# Tuning a nanobody against the protein DIC42_00480

The target is UPF0235 protein DIC42_00480 from Alphaproteobacteria; the chain used here may be one domain of it.

Target sequence: MLFCPPLKDMPIKETLDGVILYIKVTPNAVKNKIGSIEAGQFHTTLKIFIQEPAVDGKANKAVIHFLQNLFNCPKNAISIQSGQLQRAKSVLITGFNAKDIIKKII

The site combines three kinds of structure. Helix residues A98, K99, I102, K103 and I105 lie beside strand residues I12, E14, I34, G35, S36 and I37, and the loop residues L7, D9, M10 and I106 complete it. Much of this surface is greasy, with lysines adding positive charge.

No laboratory test stands behind what follows: the structures and the binding outcomes are all computed.

The binder is a nanobody, a single antibody domain that usually binds through three loops, CDR1, CDR2 and CDR3. Residues are numbered sequentially along each chain, not by an antibody scheme.

Starting binder: QVQLVESGGGLVQPGGSLRLSCAASRSDYVIIYYGWYRQAPGKERESVASHFIRQEIQYADSVKGRFTISRDNAKNTVYLQMNSLKPEDTAVYYCTTRDYDSREYSWGQGTQVTVSS

Folding the sequences together gives this model.
């Protein structure tokens, strides 16, 4: 048998409600951008850099706005499911399948 | 399954350069992993370079600083730039890829690289 490289997981999960994207937010960045995929305890995460500070929900609003522009979707298609007060968050994205999400973050 | 079309192999003098290409046949193929392996006569196939998307590129110690792996998403094509080639680099080079939808890695048929004066 030919040698097969090990498989690695993307920071997403398909659900009945849409696609969950696992992110880790770095606030106060020079610019908004997508970063690396990093290992975590339970799943991988996508680092996201956001210019806005992590105060009074500003970073959360900026994350949603950034993702809305990235996927060209309405704001109600994107919601933070967990981690509202933490840098590690899960985000639900509706109206897309897993491949659509992956195409935008690669 | 996807067909991978390799090109760019051939005969080159020591110190020369070659650029290998590997194009995926499907327009909807989204590469999340790509790599290059090589197999010299009488030796086992070995990893040369690999890249999981959004992670650090991995290189074999023997090629670090001389070889560069890259991709072009618009063309769904991956590359291996090989500089400062040595006779020890003589081998059949294979590309491999995986998209999100596949549970298995796809492999090219291989392209011969020969470094000889």
């Amino acid at each position: 048998m030919l040698f097969c490289p090990p498989l690695k997981d993307m920071p997403i999960k398909e659900t009945l409600d849409g696609v969950i994207l696992y992110i880790k937010v770095t606030p106060n960045a020079v610019k908004n951008k997508i970063g690396s995929i990093e290992a975590g305890q339970f799943h991988t995460t996508l680092k996201i850099f956001i210019q806005e500070p992590a105060v009074d929900g500003k970073a959360n609003k900026a994350v949603i706005h950034f993702l809305q522009n990235l996927f060209n979707c309405p704001k109600n298609a994107i919601s933070i499911q967990s981690g509202q007060l933490q840098r590690a968050k899960s985000v639900l994205i509706t109206g897309f399948n897993a491949k659509d999400i992956i195409k935008k973050i690669i | 399954q996807v067909q991978l079309v390799e090109s760019g192999g051939g005969l080159v003098q020591p110190g020369g350069s070659l650029r290998l290409s590997c194009a995926a046949s499907r327009s909807d193929y989204v590469i999340i992993y790509y790599g290059w392996y090589r197999q010299a006569p009488g030796k086992e196939r070995e990893s040369v370079a690999s890249h999981f998307i959004r992670q650090e590129i991995q290189y074999a110690d023997s090629v670090k600083g001389r070889f560069t792996i890259s991709r072009d998403n618009a063309k769904n094509t991956v590359y291996l730039q090989m500089n400062s080639l040595k006779p020890e680099d003589t081998a059949v080079y294979y590309c491999t890829t995986r998209d999100y939808d596949s549970r298995e890695y796809s492999w090219g048929q291989g392209t011969q690289v020969t470094v000889s004066s």

Each trial applies one or more edits to the running best, which is at first this starting binder. An edit is carried forward only if its trial yields a new running best.

## Trial 1: R54->Q

R54 sits in CDR2, and this edit makes it glutamine. The variant is predicted to bind far worse, so the running best is unchanged. In the running best, the arginine side chain hydrogen-bonds to the target backbone at I34, G35 and I105 and lies against I34, S36 and I37, while its own backbone bonds with that of I37. For Q54 the model settles on no reliable placement. Glutamine is polar but shorter and uncharged, which probably leaves it a poor stand-in.

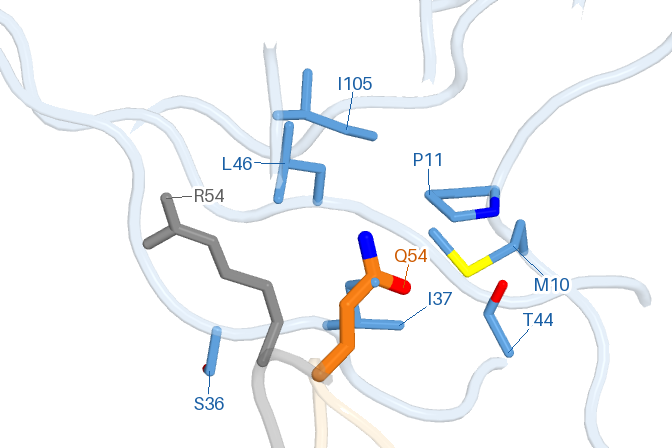
Close-up of R54->Q, with the old side chain gray, the new one orange and target residues M10, P11, S36, I37, T44, L46 and I105 blue, the variant laid onto the earlier design's pose. Only one of the repeated predictions is pictured each time, with dashes for its possible hydrogen bonds; the text counts only contacts that most of the models share.

## Trial 2: D28->N, V30->L and F52->L

Two edits fall in CDR1 and one in CDR2. Together they rank worse in silico, and none is kept. D28 starts with a salt bridge to the target's K99 and a hydrogen bond from its backbone to the same residue; N28 keeps only the latter. L30 still touches K99 and K103 and adds I106. F52 rests on K8, but L52 has no lasting contact. Elsewhere, the binder's Y37 leaves P5, and Y105 loses its hydrogen bonds to the backbone of P6 and L7. Losing the negative charge opposite K99 may hurt, but the trial cannot separate the three edits.

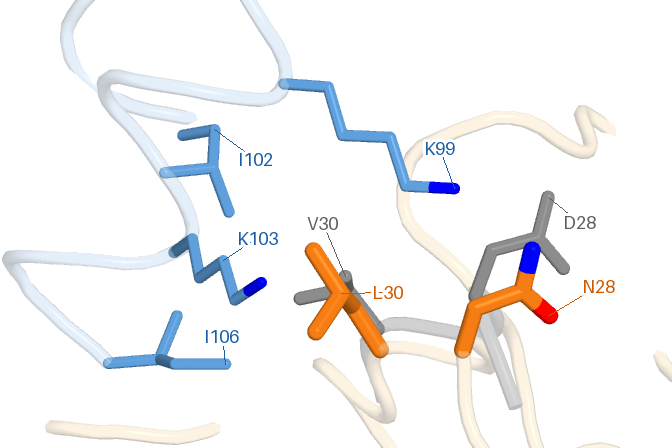
Close-up of V30->L and D28->N with target residues K99, I102, K103 and I106.

## Trial 3: R54->N

The same CDR2 arginine now becomes asparagine. Predicted affinity is far lower, and R54 stays. The arginine's side-chain bonds to the backbone of I34, G35 and I105, and its packing on the strand, have no dependable replacement, because the variant's pose is too uncertain to read. Asparagine is polar but much shorter, so it is likely to reach less of this surface.

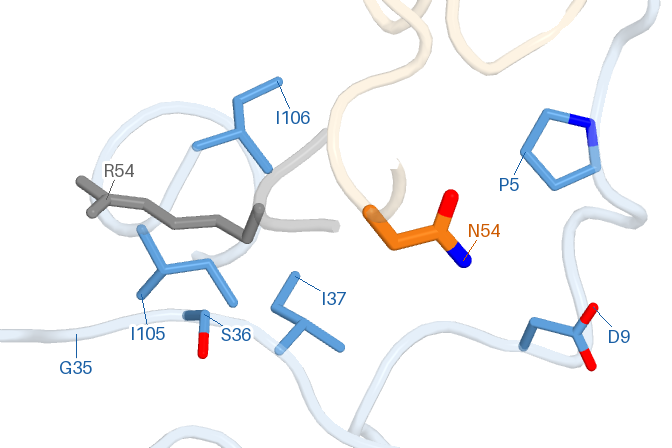
Close-up of R54->N with target residues P5, D9, G35, S36, I37, I105 and I106.

## Trial 4: V30->M, R54->N and Y105->L

This trial edits one residue in each CDR. The trio scores far below the running best in silico, which stays as it was. Before the edits, V30 touches K99 and K103, R54 holds the strand as described, and Y105 packs on P5, P6 and L7 while its side chain hydrogen-bonds to the backbone of P6 and L7. None of the three replacements has a trustworthy placement. R54->N alone already gives a large predicted loss, so this result says little about M30 or L105.

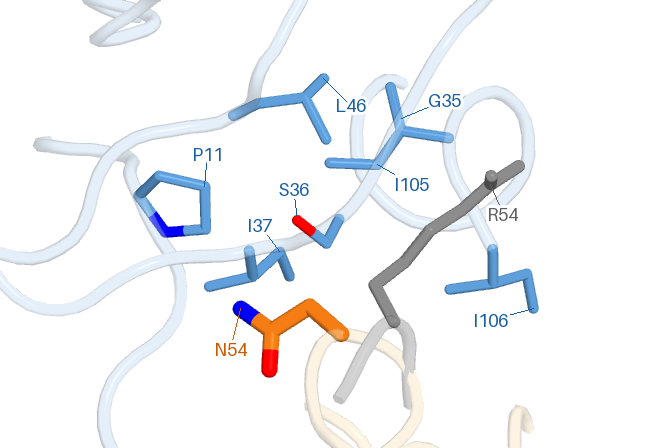
Close-up of R54->N with target residues P11, G35, S36, I37, L46, I105 and I106, the variant laid onto the earlier design's pose.

## Trial 5: R54->I

Here the CDR2 arginine becomes isoleucine, a greasy, branched side chain. It underperforms by a wide margin in silico, and the running best is retained. Isoleucine might seem suited to neighbors such as I34 and I37, yet the model finds no convincing pose for it. A likely reason is that it cannot make the side-chain hydrogen bonds that arginine offers to the backbone of I34, G35 and I105.

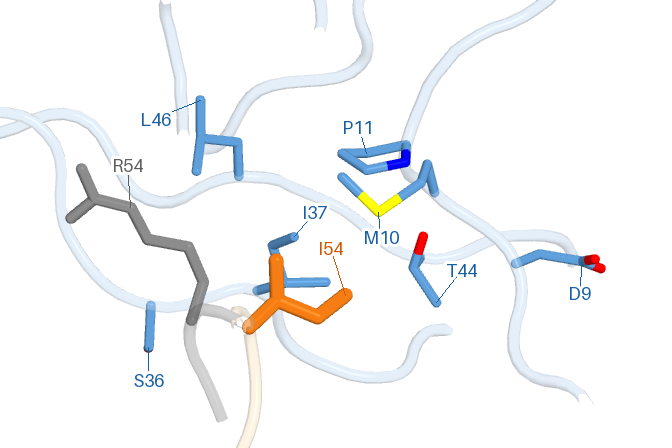
Close-up of R54->I with target residues D9, M10, P11, S36, I37, T44 and L46, the variant laid onto the earlier design's pose.

## Trial 6: R103->M

R103 lies in CDR3, and the edit swaps its charge for a greasy chain. The predicted ranking is about level, so methionine is not adopted. The arginine makes only marginal contact with the target's L7, and M103 makes no lasting contact at all. The binder's Y37 also loses its touch on P5. With so little contact here to begin with, the near-neutral result is unsurprising.

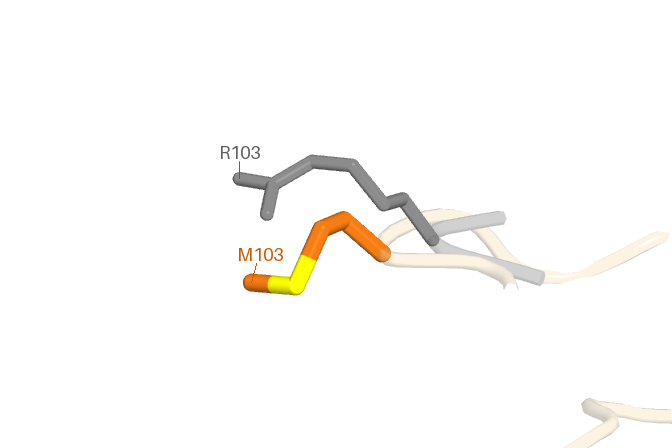
Close-up of R103->M, where no target residue is close enough to be drawn.

## Trial 7: R54->K

Lysine keeps the positive charge at position 54. The variant is still predicted to bind worse, and arginine remains. K54 packs on S36, I37 and I106 and retains the backbone-to-backbone hydrogen bond with I37, but contact with I34 is gone, as are the side-chain bonds to the backbone of I34, G35 and I105. Elsewhere, the binder's R45 gains contact with F3. Positive charge alone therefore seems not to replace what arginine does here.

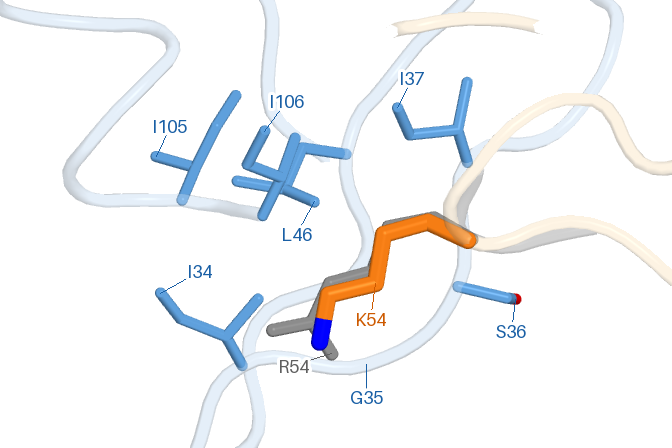
Close-up of R54->K with target residues I34, G35, S36, I37, L46, I105 and I106.

## Trial 8: Y105->S

At the end of CDR3, a large aromatic residue becomes a small polar one. In silico the two designs rank about the same, so Y105 stays in the running best. The tyrosine had packed on P5, P6 and L7 and hydrogen-bonded to the backbone of P6 and L7; S105 holds none of this. Y37 also leaves P5, and F52 leaves K8. Judged by contacts alone, a loss would be expected, so they do not explain the result.

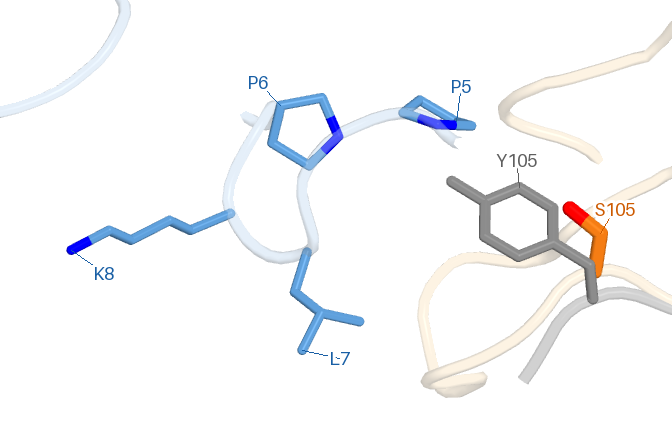
Close-up of Y105->S with target residues P5, P6, L7 and K8.

## Trial 9: Y33->W, F52->L and Y100->R

These edits touch CDR1, CDR2 and CDR3 in turn. The combination ranks far worse by prediction, and all three are dropped. In the running best, Y33 packs on P5, F52 on K8, and Y100 on M10, I12, A98 and I102. The model offers no dependable position for any of the new side chains. Putting a positive charge among Y100's mostly greasy neighbors is a plausible cause, but the edits are not tested separately here.

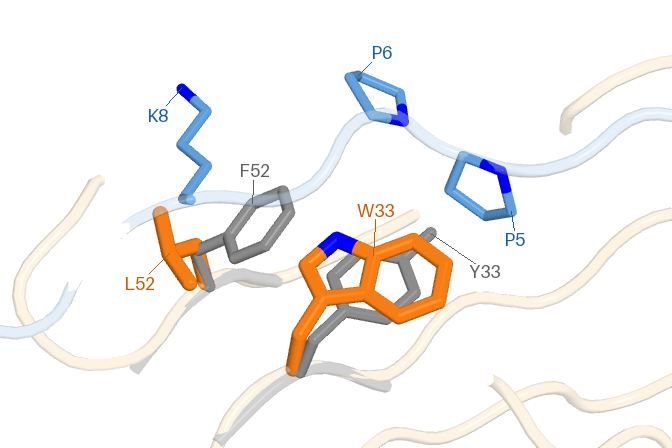
Close-up of F52->L and Y33->W with target residues P5, P6 and K8, the variant laid onto the earlier design's pose.

## Trial 10: R54->M

Methionine is long and flexible like arginine, but uncharged. Predicted affinity is lower, and R54 is kept. M54 retains the backbone-to-backbone bond with I37 and packs on I37, L46, I105 and I106, so it does find greasy partners. It loses the arginine's side-chain hydrogen bonds and its contacts with I34 and S36, and Y105 loses its bond to the backbone of L7. Greasy contact apparently does not make up for the missing polar ones.

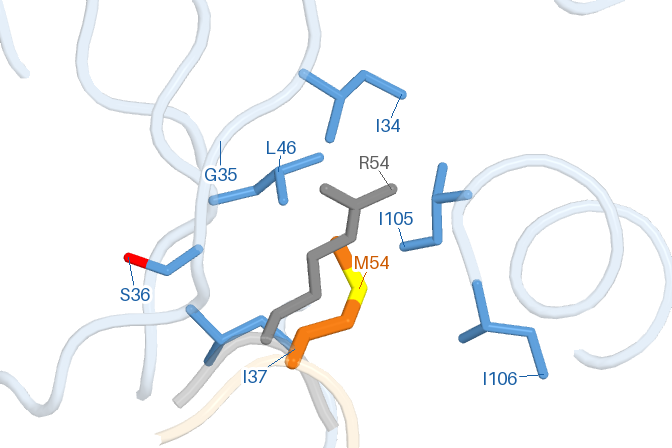
Close-up of R54->M with target residues I34, G35, S36, I37, L46, I105 and I106.

## Trial 11: I53->Q

I53, next to R54 in CDR2, becomes glutamine. The variant falls far below the running best in silico, and isoleucine stays. I53 packs on the target's I106, one greasy side chain against another. Q53 receives no reliable placement. A polar side chain is probably a poor match for that greasy neighbor.

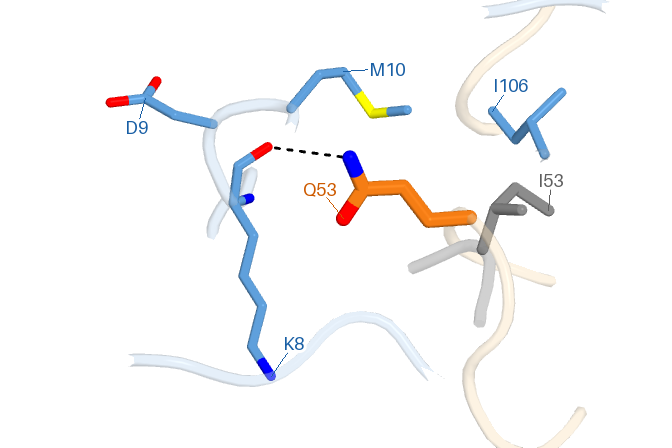
Close-up of I53->Q with target residues K8, D9, M10 and I106.

## Trial 12: I53->V, Q58->N and Y105->P

Two CDR2 edits join one in CDR3. The trio outperforms the running best in silico, so V53, N58 and P105 are all carried forward. V53 keeps contact with I106 and adds M10. Position 58 has no steady contact before or after. P105 keeps P5 but gives up P6, L7 and the hydrogen bonds to their backbone, and Y37 leaves P5. Meanwhile the side chain of R71, in the framework, gains a hydrogen bond to the backbone of I106. Valine stays greasy, which suits M10 and I106, but the gain cannot be assigned to any one edit.

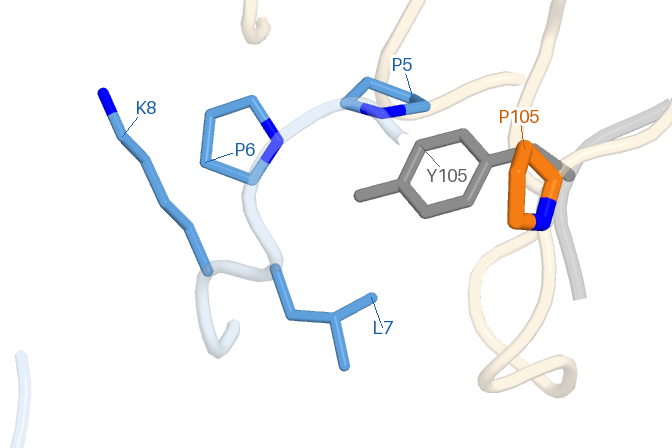
Close-up of Y105->P with target residues P5, P6, L7 and K8.

## Trial 13: Y100->L

Y100, in CDR3, becomes leucine in the updated running best. The edit is predicted to bind far worse and is rejected. The tyrosine packs on M10, I12, A98 and I102; L100 keeps only I102 from that set and adds K99. The whole pose shifts. F52 and V53 leave M10, and Q55 loses a hydrogen bond to K8, while F52 gains P6, R54 a bond to the backbone of G35, and N73 one to the backbone of I106. Leucine is smaller and not aromatic, so it likely fills this spot less well.

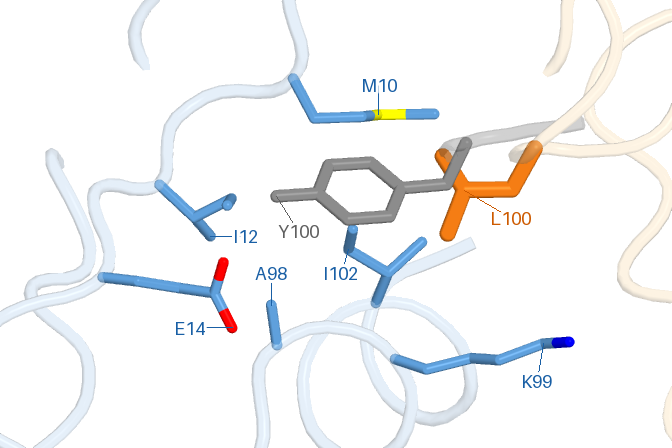
Close-up of Y100->L with target residues M10, I12, E14, A98, K99 and I102.

## Trial 14: D28->N, V30->E and V53->E

Two CDR1 edits and one CDR2 edit change the charge pattern. Together they score far below the running best in silico, and none is retained. D28 had paired with K99, V30 had touched K99 and K103, and V53 had packed on M10 and I106. No replacement has a pose worth reading. Glutamate's charge probably sits badly against M10 and I106, though the shared loss cannot be pinned on E53.

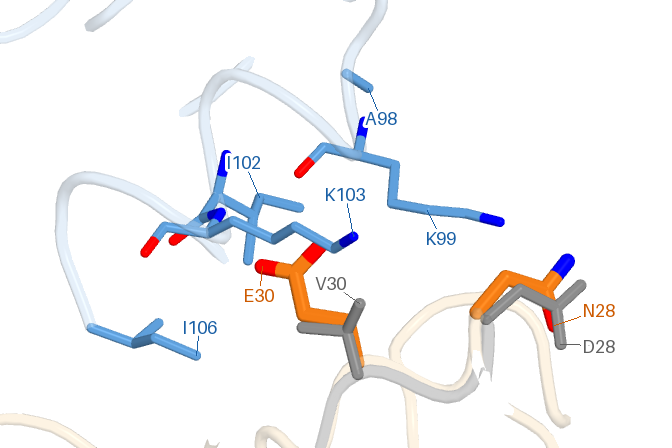
Close-up of V30->E and D28->N with target residues A98, K99, I102, K103 and I106, the variant laid onto the earlier design's pose.

## Trial 15: R98->K

This edit near the start of CDR3 exchanges one positive side chain for another. It ranks about level in silico, so R98 remains. Both residues pack on L7, but lysine loses the arginine's hydrogen bond to the backbone of K8. Elsewhere, R54 gains one to the backbone of G35. The preserved charge and similar size may explain why so little changes.

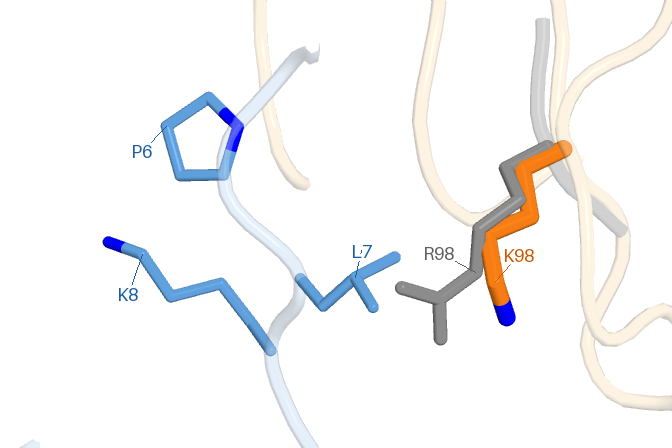
Close-up of R98->K with target residues P6, L7 and K8.

## Trial 16: R54->Y

Position 54 now receives a bulky aromatic ring. The variant is predicted to bind far worse, and arginine holds its place. In this running best, R54 hydrogen-bonds through its side chain to the backbone of I34 and I105, packs on I34, S36 and I37, and keeps its backbone bond with I37. Y54 has no well-defined pose. Tyrosine can hydrogen-bond, but its rigid ring is a poor substitute for a long, flexible, charged chain.

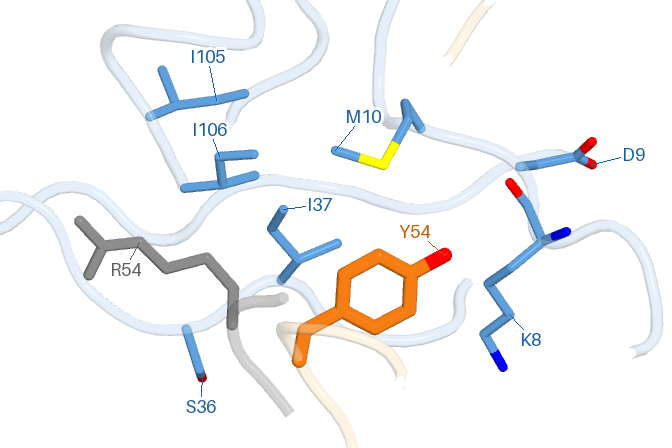
Close-up of R54->Y with target residues K8, D9, M10, S36, I37, I105 and I106.

## Trial 17: S102->E

S102, in CDR3, becomes glutamate. The edit ranks better by prediction, and E102 joins the running best. Neither the serine nor the glutamate makes steady contact with the target. The recorded changes lie elsewhere: R54 gains a hydrogen bond to the backbone of G35, and R71 packs on I106. An added negative charge may suit a surface carrying lysines, but the contacts do not show this directly.

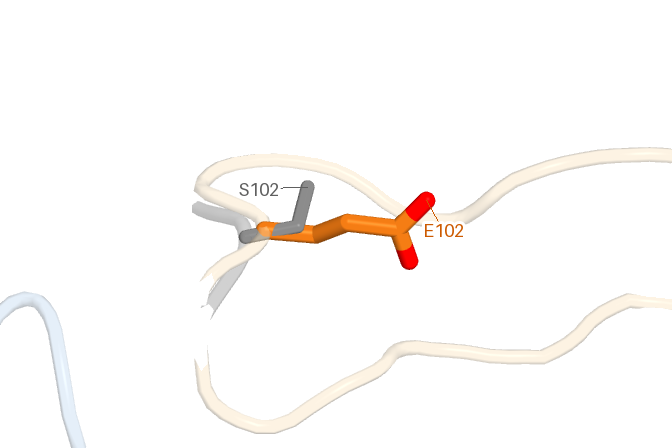
Close-up of S102->E, where no target residue is close enough to be drawn.

## Trial 18: I32->T, R54->K and R98->P

One edit falls in each CDR. The set is predicted to bind far worse, and the running best stands. I32 had packed on M10, R54 had its full set of strand contacts, and R98 had only slight contact with L7 and D9. None of the new residues is placed with confidence. R54->K alone ranks worse in an earlier background, so it may contribute here, but the shares of T32 and P98 remain unknown.

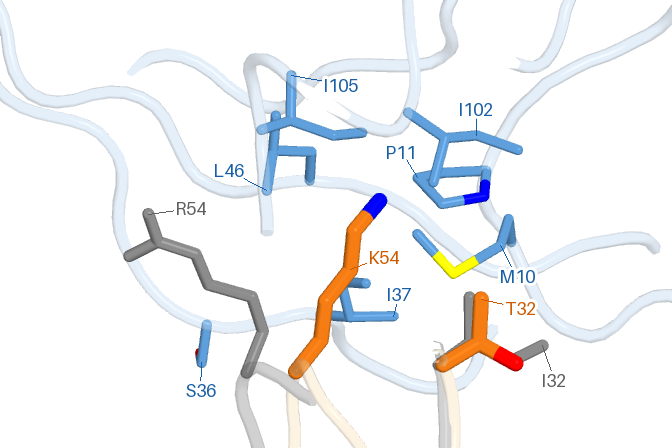
Close-up of R54->K and I32->T with target residues M10, P11, S36, I37, L46, I102 and I105, the variant laid onto the earlier design's pose.

## The overall best

The best design is the one from trial 17, carrying I53->V, Q58->N, S102->E and Y105->P. It ranks far better than the starting binder in silico, with moderate confidence in its modelled interface.

Final binder: QVQLVESGGGLVQPGGSLRLSCAASRSDYVIIYYGWYRQAPGKERESVASHFVRQEINYADSVKGRFTISRDNAKNTVYLQMNSLKPEDTAVYYCTTRDYDEREPSWGQGTQVTVSS

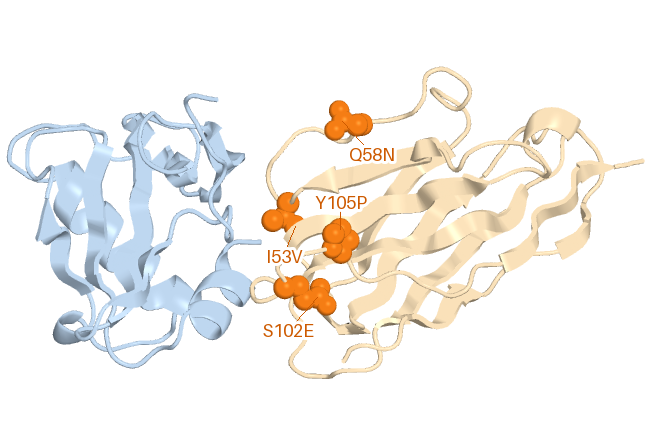
The whole final complex, with the target pale blue, the binder pale orange and the side chains that differ from the start shown as orange spheres.

## What this target wants from a binder

The predictions favor arginine at position 54 above all. Every replacement tried there alone ranks worse, with lysine and methionine falling less far than glutamine, asparagine, isoleucine or tyrosine. Length and flexibility seem to help, but only arginine combines them with side-chain hydrogen bonds to the backbone of I34, G35 and I105.

Position 53 wants a modest greasy side chain facing M10 and I106. Glutamine alone fares far worse, and glutamate appears in a failing trio; valine appears in a winning one, so its own share is unproven. Position 100 favors tyrosine, whose aromatic ring covers M10, I12, A98 and I102. Leucine is a poor replacement, and arginine fails in company with other edits.

The target's K99 invites negative charge. In the final model D99 and D101 form salt bridges with it, while D28 bonds to it through its backbone. Neither D99 nor D101 is varied, and D28->N appears only in losing groups, so keeping these aspartates is sensible rather than proven. The same caution covers V30, I32 and F52, whose replacements were never tried alone.

Other positions look more forgiving. R103->M and R98->K change little, and position 105 accepts serine without a clear predicted penalty and proline within a winning trio. Glutamate at 102 helps in silico without touching the target, a reminder that visible contacts are not the whole account. For a next design, the predictions favor keeping R54 and Y100, keeping position 53 greasy, and avoiding polar or charged side chains against M10 and I106.